The binder covers a surface of venom allergen 3-like, a protein from Myrmicinae ants, made up of an exposed strand edge, the helices beside it and surrounding loops rich in aromatic residues. The starting design is an 87-residue minibinder. All structures and binding outcomes here are computed predictions, and none comes from an experiment.

The target sequence, which may be one domain of the protein: MPDLTWDNELEEIAQRWVIQCNFGHDQCRDVGRFAVGQNAAIGYSSGENRFTVESFIQSWYDEVALFDRNQVSRYQFDPNTGHYTQVVWADTTTIGCGLINYNSYGWNTKYLVCNYGPSGNWIGQKIYEIKY

The starting binder: QSSSIEELFKNFLSQLPSSDDDDDDEDAIEALESFFKALKDNKKPSKEVLDDLASKFNPGTVITFVDKDGSGSLKIIRYDDELLLII

Modelled complex:
């Protein structure tokens, strides 16, 4: 599992994006150092919002149950597992996230955006090393 | 490639069969269309839109929308009285 270092520049970009309350990928997230990958999650609740940062990250990781381990040596696009593969991408070394809580017309809302640098999910590249 | 919510919505609609006489599927598709339109127009869906969307899907339902170019996906996940979206 890769060790990620917290990246203040990526955090600042993620926070500026998330506070706009627009669910989607930031098209201007890349930095001069590298291209930036992004996972986002938004949770709506009619009552107490019980989503946590940990639960959002877990929802990205839980795609591992659908992941085809034959892809590890050569990544292929799979819409069911792309959030997981970014989370575990070995060449990604840094992460920065932004978070906001707000009410959306009566729904208690929590919105998390995490930026990863360098971006993962390059088709044909290795996801991580398997030791044998 | 990065995809906006609008692009994912357009791609989803373009992949649907034309209008279908199956009532349950049409109601669910209409609720999704209203939800995406609210996101496009106001970027903050109303309670009525969220209630309608939640009413059309059973708890535990996962719906995945995909960018045809392989750059990303949108998932809608219904919990008990909560909705989770990831992209």
């Amino acid at each position: 599992m890769p060790d990620l270092t917290w990246d203040n520049e990526l955090e600042e970009i993620a926070q500026r994006w998330v506070i706009q309350c627009n669910f989607g990928h930031d098209q201007c997230r890349d930095v001069g150092r590298f291209a930036v990958g992004q996972n986002a999650a938004i949770g709506y609740s009619s009552g107490e919002n019980r989503f946590t940062v940990e639960s959002f990250i877990q929802s990205w990781y839980d795609e591992v149950a659908l992941f085809d381990r034959n892809q590890v040596s050569r990544y292929q696009f799979d819409p069911n597992t792309g959030h997981y593969t970014q989370v575990v991408w070995a060449d990604t070394t840094t992460i920065g996230c932004g978070l906001i809580n707000y009410n959306s017309y009566g729904w208690n809302t929590k919105y998390l955006v995490c930026n990863y640098g360098p971006s993962g999910n390059w088709i044909g590249q290795k996801i991580y090393e398997i030791k044998y | 490639q990065s995809s906006s919510i609008e692009e994912l919505f357009k791609n989803f609609l373009s992949q649907l069969p034309s209008s279908d006489d199956d009532d349950d599927d049409e109601d669910a598709i209409e609720a999704l269309e209203s939800f995406f339109k609210a996101l496009k127009d106001n970027k903050k869906p109303s309670k009525e839109v969220l209630d309608d969307l939640a009413s059309k899907f059973n708890p535990g339902t996962v719906i995945t929308f995909v960018d045809k170019d392989g750059s990303g996906s949108l998932k809608i996940i219904r919990y008990d009285d909560e909705l989770l979206l990831i992209i």

The binder's third strand pairs with the target's backbone at Ala40, Ile42 and Tyr44, while its third helix lies against the target's Trp107. Every mutation is made in the binder, and each variant is built on and compared with the current lead, the best design so far.

Which is predicted to bind more tightly, the Ile86Met variant or the starting design? The variant, which becomes the current lead. In the binder's third strand, Ile86 touches the target's Ala41, Trp60 and His83. Methionine keeps Trp60 and His83 but trades Ala41 for Ser59, so its longer, unbranched chain may reach the target's helices more comfortably. Elsewhere, the binder's Phe35 and Ala54 gain contact with the target's Tyr44 and Trp107, respectively, while the binder's Glu82 loses a hydrogen bond to the backbone of the target's Arg50.

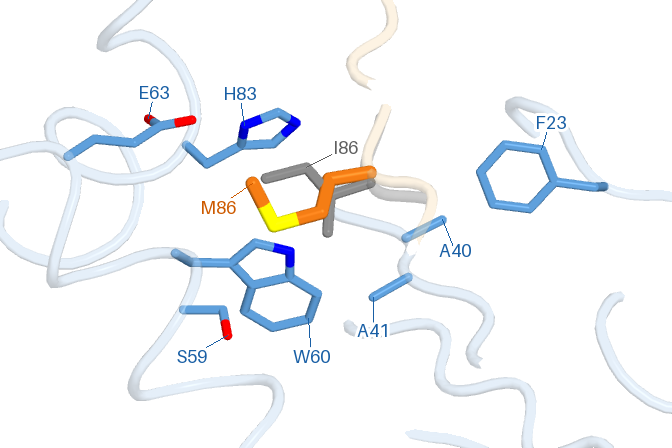
Ile86Met near the target's Ala41, Ser59, Trp60 and His83, with the old side chain gray, the new one orange and target residues blue. Each close-up shows one of several predicted models, with close polar atoms joined by dashes; the description keeps to bonds found in a majority of the models.

Would you agree that the Lys44Ala variant is a better binder than the current lead in the predictions? No, it is about equal, and the lead stays. This loop lysine rests against the target's Cys21 and Tyr102, whereas alanine meets Ser104 and Tyr105. The binder's Ala54 also loses contact with the target's Trp107. The loop seems able to settle against either set of neighbours without needing a long, charged side chain.

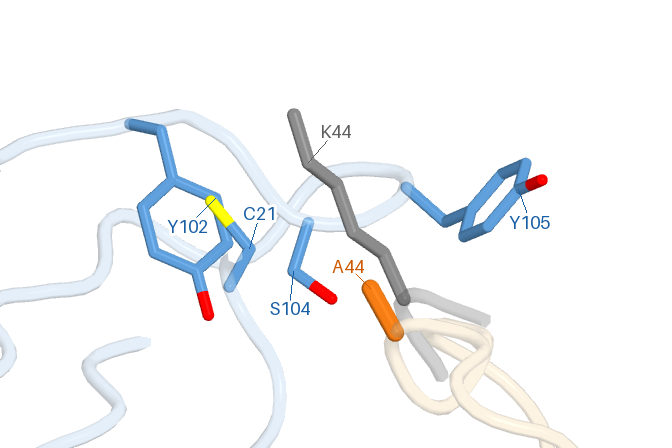
Lys44Ala with the target's Cys21, Tyr102, Ser104 and Tyr105.

Is Leu50Tyr/Ile87Asn expected to leave the target bound more firmly? No, far less firmly, and the variant has no reliable bound pose. In the lead, Leu50 in the third helix nestles against the target's Tyr44 and Trp107. Ile87 ends the third strand, lying on the target's Phe23, Gly24 and His25 and pairing with the backbone of Ala40. Tyrosine may crowd the first site, and polar asparagine may suit the second poorly, but their effects cannot be separated.

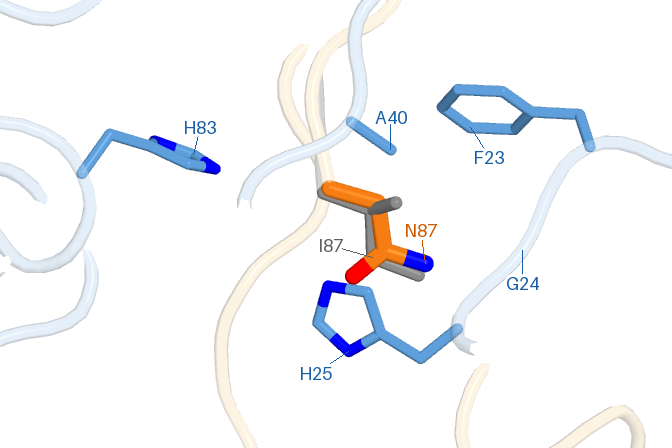
Ile87Asn with the target's Phe23, Gly24, His25, Ala40 and His83.

Is the Asp51Glu/Leu85Met variant predicted to be a poorer binder than the current lead? Yes, it is poorer, and its placement on the target is uncertain. The lead's Asp51, in the third helix, hydrogen-bonds to the target's Trp107. Its Leu85 pairs with the backbone of the target's Ile42 and sits among Phe23, Ile42 and Tyr44. Both mutations preserve the general chemistry while adding length and flexibility, which suggests that exact fit matters at one or both sites.

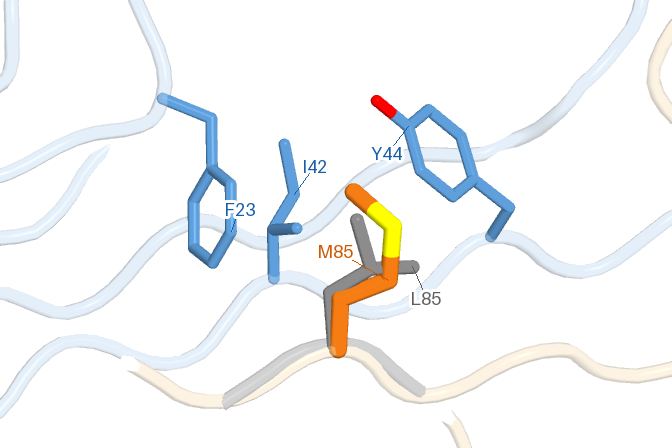
Leu85Met with the target's Phe23, Ile42 and Tyr44.

For predicted binding, is the Asp81Pro variant an upgrade or a downgrade? A large downgrade, with no dependable pose. Asp81 lies in the loop leading into the binder's third strand, where its backbone hydrogen-bonds to that of the target's Ser46. Proline has no amide hydrogen and sharply restricts backbone angles, so it probably cannot support the loop shape that this pairing requires.

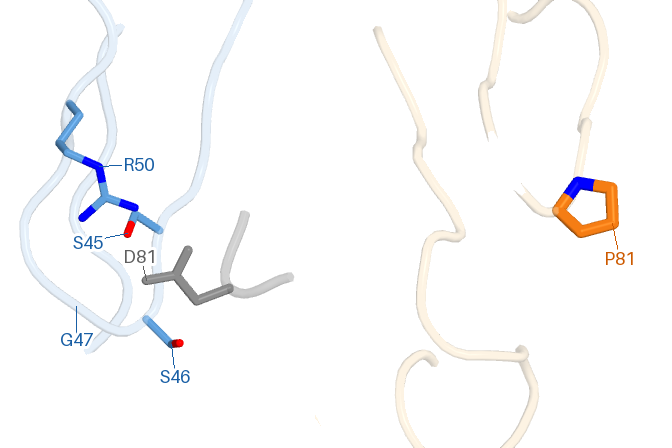
Asp81Pro, laid onto the earlier design's pose, with the target's Ser45, Ser46, Gly47 and Arg50.

Does Pro45Val favour or disfavour binding in the predictions? It does neither, so the lead is unchanged. This binder loop residue hydrogen-bonds to the target's Ser104 through its backbone, and valine does the same. The binder's neighbouring Lys44 slips away from the target's Cys21 at no apparent cost. A bond made by the main chain can plausibly survive an exchange of small nonpolar side chains.

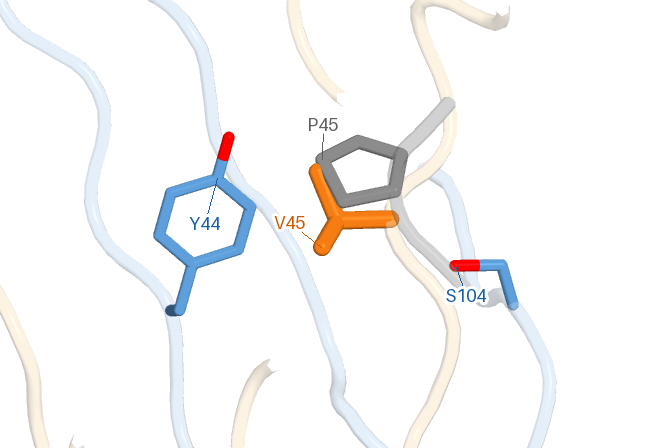
Pro45Val with the target's Tyr44 and Ser104.

Between the Gly72Thr variant and the current lead, which is expected to hold the target more tightly? The variant, and it takes over as lead. Gly72, in the loop before the binder's second strand, only grazes the target's Phe77. Threonine brushes Phe77 and His25 just as lightly, and the binder's Ile5 loses contact with the target's Phe23. These contacts do not explain the gain, though replacing glycine might steady the loop.

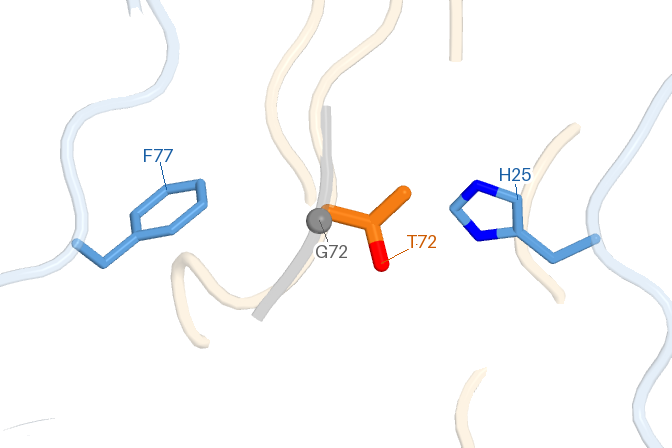
Gly72Thr with the target's His25 and Phe77.

Would you agree that the Leu50Pro variant is predicted to bind better than the current lead? No, it is predicted to bind far worse, and no trustworthy complex emerges. Leucine here covers the target's Tyr44 and Trp107 from within the binder's third helix. Proline is too short to offer the same surface and interrupts helical hydrogen bonding, so it likely harms both the contact and the helix presenting it.

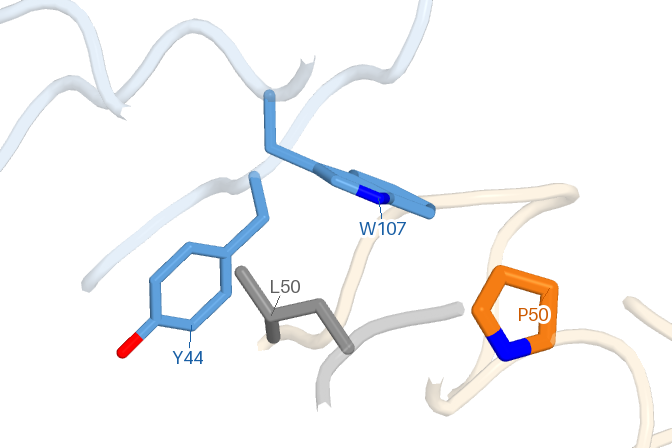
Leu50Pro, laid onto the earlier design's pose, with the target's Tyr44 and Trp107.

Does Leu50Tyr/Glu82Tyr leave the target more firmly bound in the model? No, much less firmly, with the pose left unresolved. The variant replaces both the leucine against the target's Tyr44 and Trp107 and the third-strand glutamate against its Ser45 and Phe51. Leu50Tyr has now appeared in two severely weakened predictions. That casts suspicion on a bulky ring at this position, although each time another mutation accompanies it.

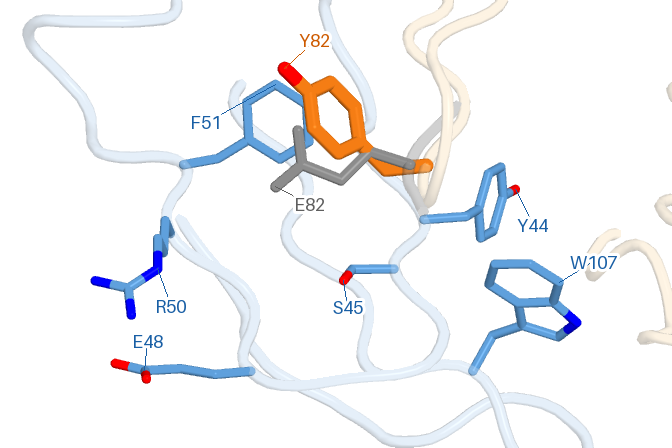
Glu82Tyr with the target's Ser45, Arg50 and Phe51.

Is the Glu82His variant expected to be a poorer binder than the current lead? No, it looks equivalent, and the lead stays. Histidine retains glutamate's contacts with the target's Ser45 and Phe51 and adds Arg50. The binder's Ile5 and Lys47 pick up the target's Phe23 and Trp107, respectively, while the binder's Tyr79 leaves the target's Phe51. A negative charge therefore seems dispensable here, even beside an arginine.

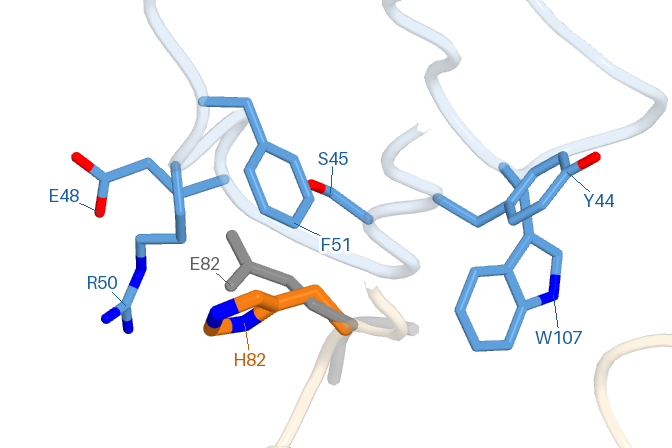
Glu82His with the target's Ser45, Arg50 and Phe51.

Is the Ile87Leu variant a step up or a step down in predicted binding? Neither; it is a sideways move and is not kept. Like isoleucine, leucine lies on the target's Phe23, Gly24 and His25, and its backbone hydrogen-bonds to His25, His83 and Ala40. The binder's Lys47 gains contact with the target's Gly106 and Trp107 without changing the outcome. This strand end appears to accept either branching pattern in a hydrophobic residue of this size.

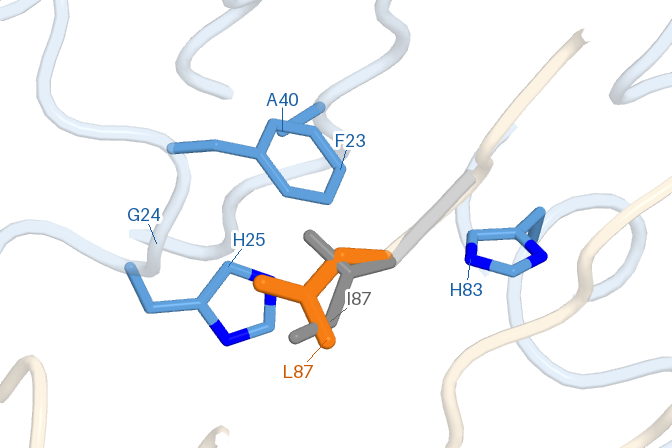
Ile87Leu with the target's Phe23, Gly24, His25, Ala40 and His83.

Is Asp51Leu/Glu82Asp predicted to help or hinder binding? It hinders binding greatly, leaving no credible pose. Leucine cannot form the side-chain hydrogen bond that Asp51 makes to the target's Trp107, and aspartate has less reach than Glu82 toward the target's Ser45 and Phe51. Either could be responsible. Both variants that alter the binder's Asp51 fare worse, but neither isolates that change.

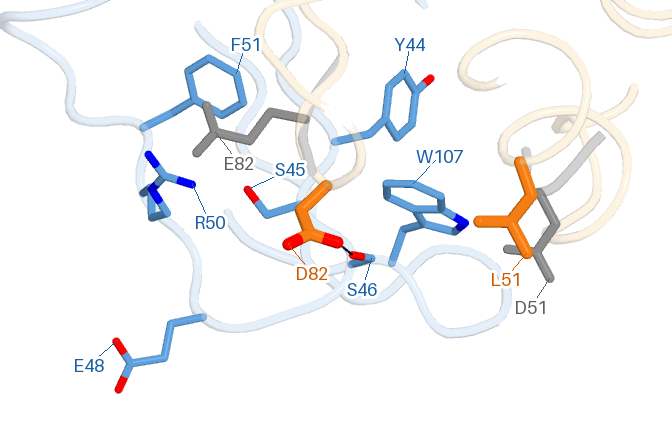
Glu82Asp and Asp51Leu with the target's Ser45, Arg50, Phe51 and Trp107.

Which binds more tightly in the predictions, the Leu50Met variant or the current lead? The lead does. Methionine still touches the target's Trp107 but gives up Tyr44. Nearby, the binder's Ala54 and Leu83 lose the target's Trp107, and the binder's Lys47 loses the target's Tyr105. New contacts from the binder's Ile5 and Val66 to the target's Phe23 and Phe77 do not compensate. Hydrophobicity alone seems insufficient: leucine's compact, branched shape probably lets it meet both aromatic rings at once.

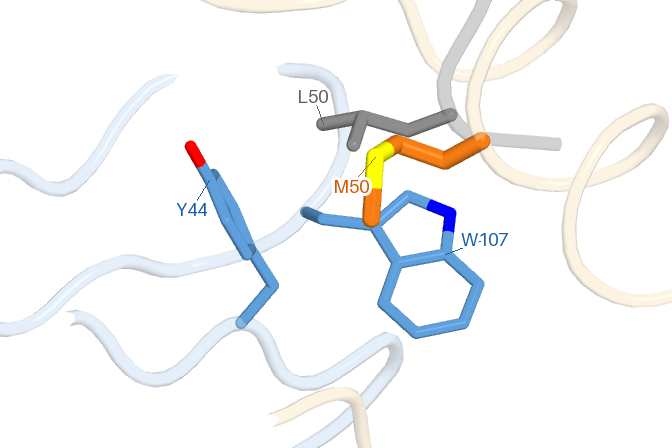
Leu50Met with the target's Tyr44 and Trp107.

Would you agree that the Asp81Gly variant is a better binder in the model? Yes, it is predicted to bind better and becomes the current lead. Glycine makes the same backbone hydrogen bonds to the target's Ser46 as aspartate, so no new contact accounts for the gain. Its freedom to adopt unusual backbone angles may ease the turn into the third strand, which would also fit the poor result with rigid proline.

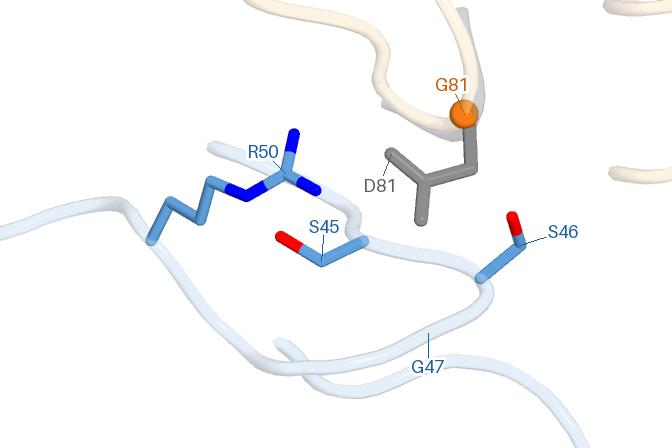
Asp81Gly with the target's Ser45, Ser46, Gly47 and Arg50.

Is Ser4Glu/Val66Pro expected to leave the target bound more firmly than the current lead does? Yes, more firmly, and both mutations are carried forward. Ser4, in the first helix, has no lasting target contact, whereas the longer glutamate lies against the target's His25 and hydrogen-bonds to its side chain and backbone. In the first strand, proline preserves valine's contact with the target's Pro79. The binder's nearby Thr64 now also touches that proline and hydrogen-bonds to the target's Asn80. Either region could supply the gain, so neither mutation earns the credit alone.

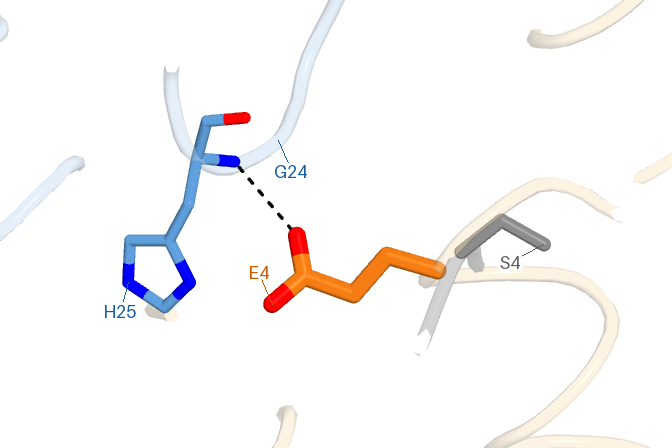
Ser4Glu with the target's Gly24 and His25.

Is the Thr64Ile variant predicted to be a poorer binder than the current lead? Yes, a poorer one, so threonine stays. Isoleucine in this first-strand position touches the target's Pro79 and Asn80, but it lacks threonine's hydroxyl and loses the hydrogen bond to Asn80. Nonpolar contact appears to be an inadequate substitute beside this polar amide.

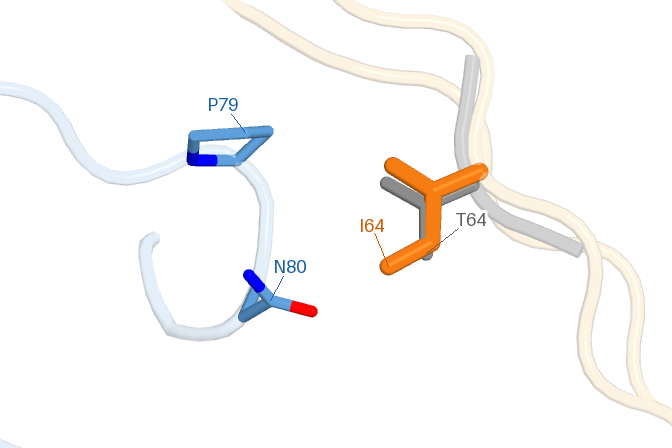
Thr64Ile with the target's Pro79 and Asn80.

For predicted binding, is the Leu84Trp variant an upgrade or a downgrade? A large downgrade. Leu84, in the third strand, sits against the target's Phe51 and Phe56. Tryptophan keeps these partners and extends to Ser55 and Ser59, so no lost contact explains the result. Its large ring may overfill the space and strain the neighbouring strand pairing.

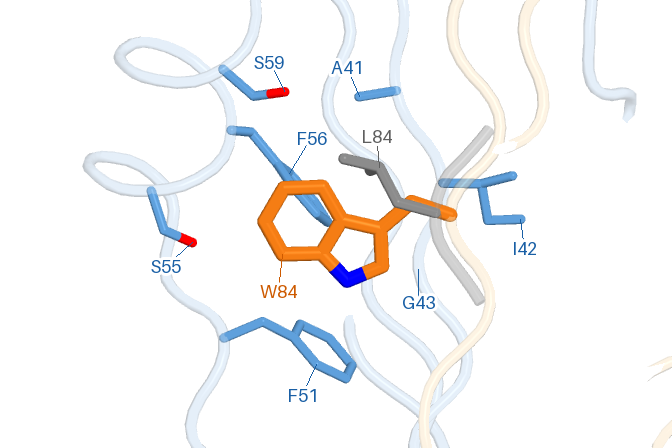
Leu84Trp with the target's Phe51, Ser55, Phe56 and Ser59.

The best design overall is Ser4Glu/Val66Pro/Gly72Thr/Asp81Gly/Ile86Met. It is predicted to bind far better than the starting design, and its interface is modelled with confidence.

Its sequence: QSSEIEELFKNFLSQLPSSDDDDDDEDAIEALESFFKALKDNKKPSKEVLDDLASKFNPGTVITFPDKDGSTSLKIIRYDGELLLMI

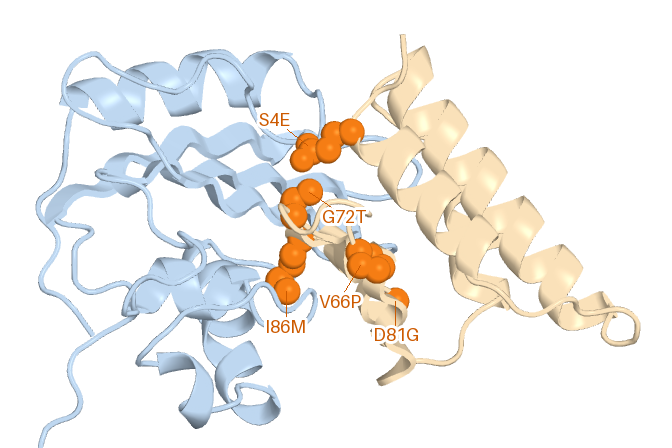
The whole final complex, with the target pale blue, the binder pale orange and the side chains that differ from the start shown as orange spheres.

For this target, the predictions favour a binder strand paired with the target's backbone at Ala40, Ile42 and Tyr44 and lined with medium-sized hydrophobic side chains. In the binder, that means leucines at 83 to 85, methionine at 86 against the target's Trp60 and His83, and isoleucine or leucine at 87. Glycine at binder position 81 is favoured for the turn into that strand. Over the target's Tyr44 and Trp107, the preferred helix carries Leu50, with Asp51 as a likely useful hydrogen-bond partner.

Around the rim, the predictions favour the binder's Thr64 beside the target's Asn80, threonine at binder position 72, and Glu4 and Pro66 taken together. The binder's Lys75 retains a salt bridge to the target's Glu63, though its contribution is untested. Binder positions 44 and 45 show some latitude, and 82 accepts histidine. The changes to avoid in the binder are proline at 50 or 81, methionine and probably tyrosine at 50, isoleucine at 64 and tryptophan at 84.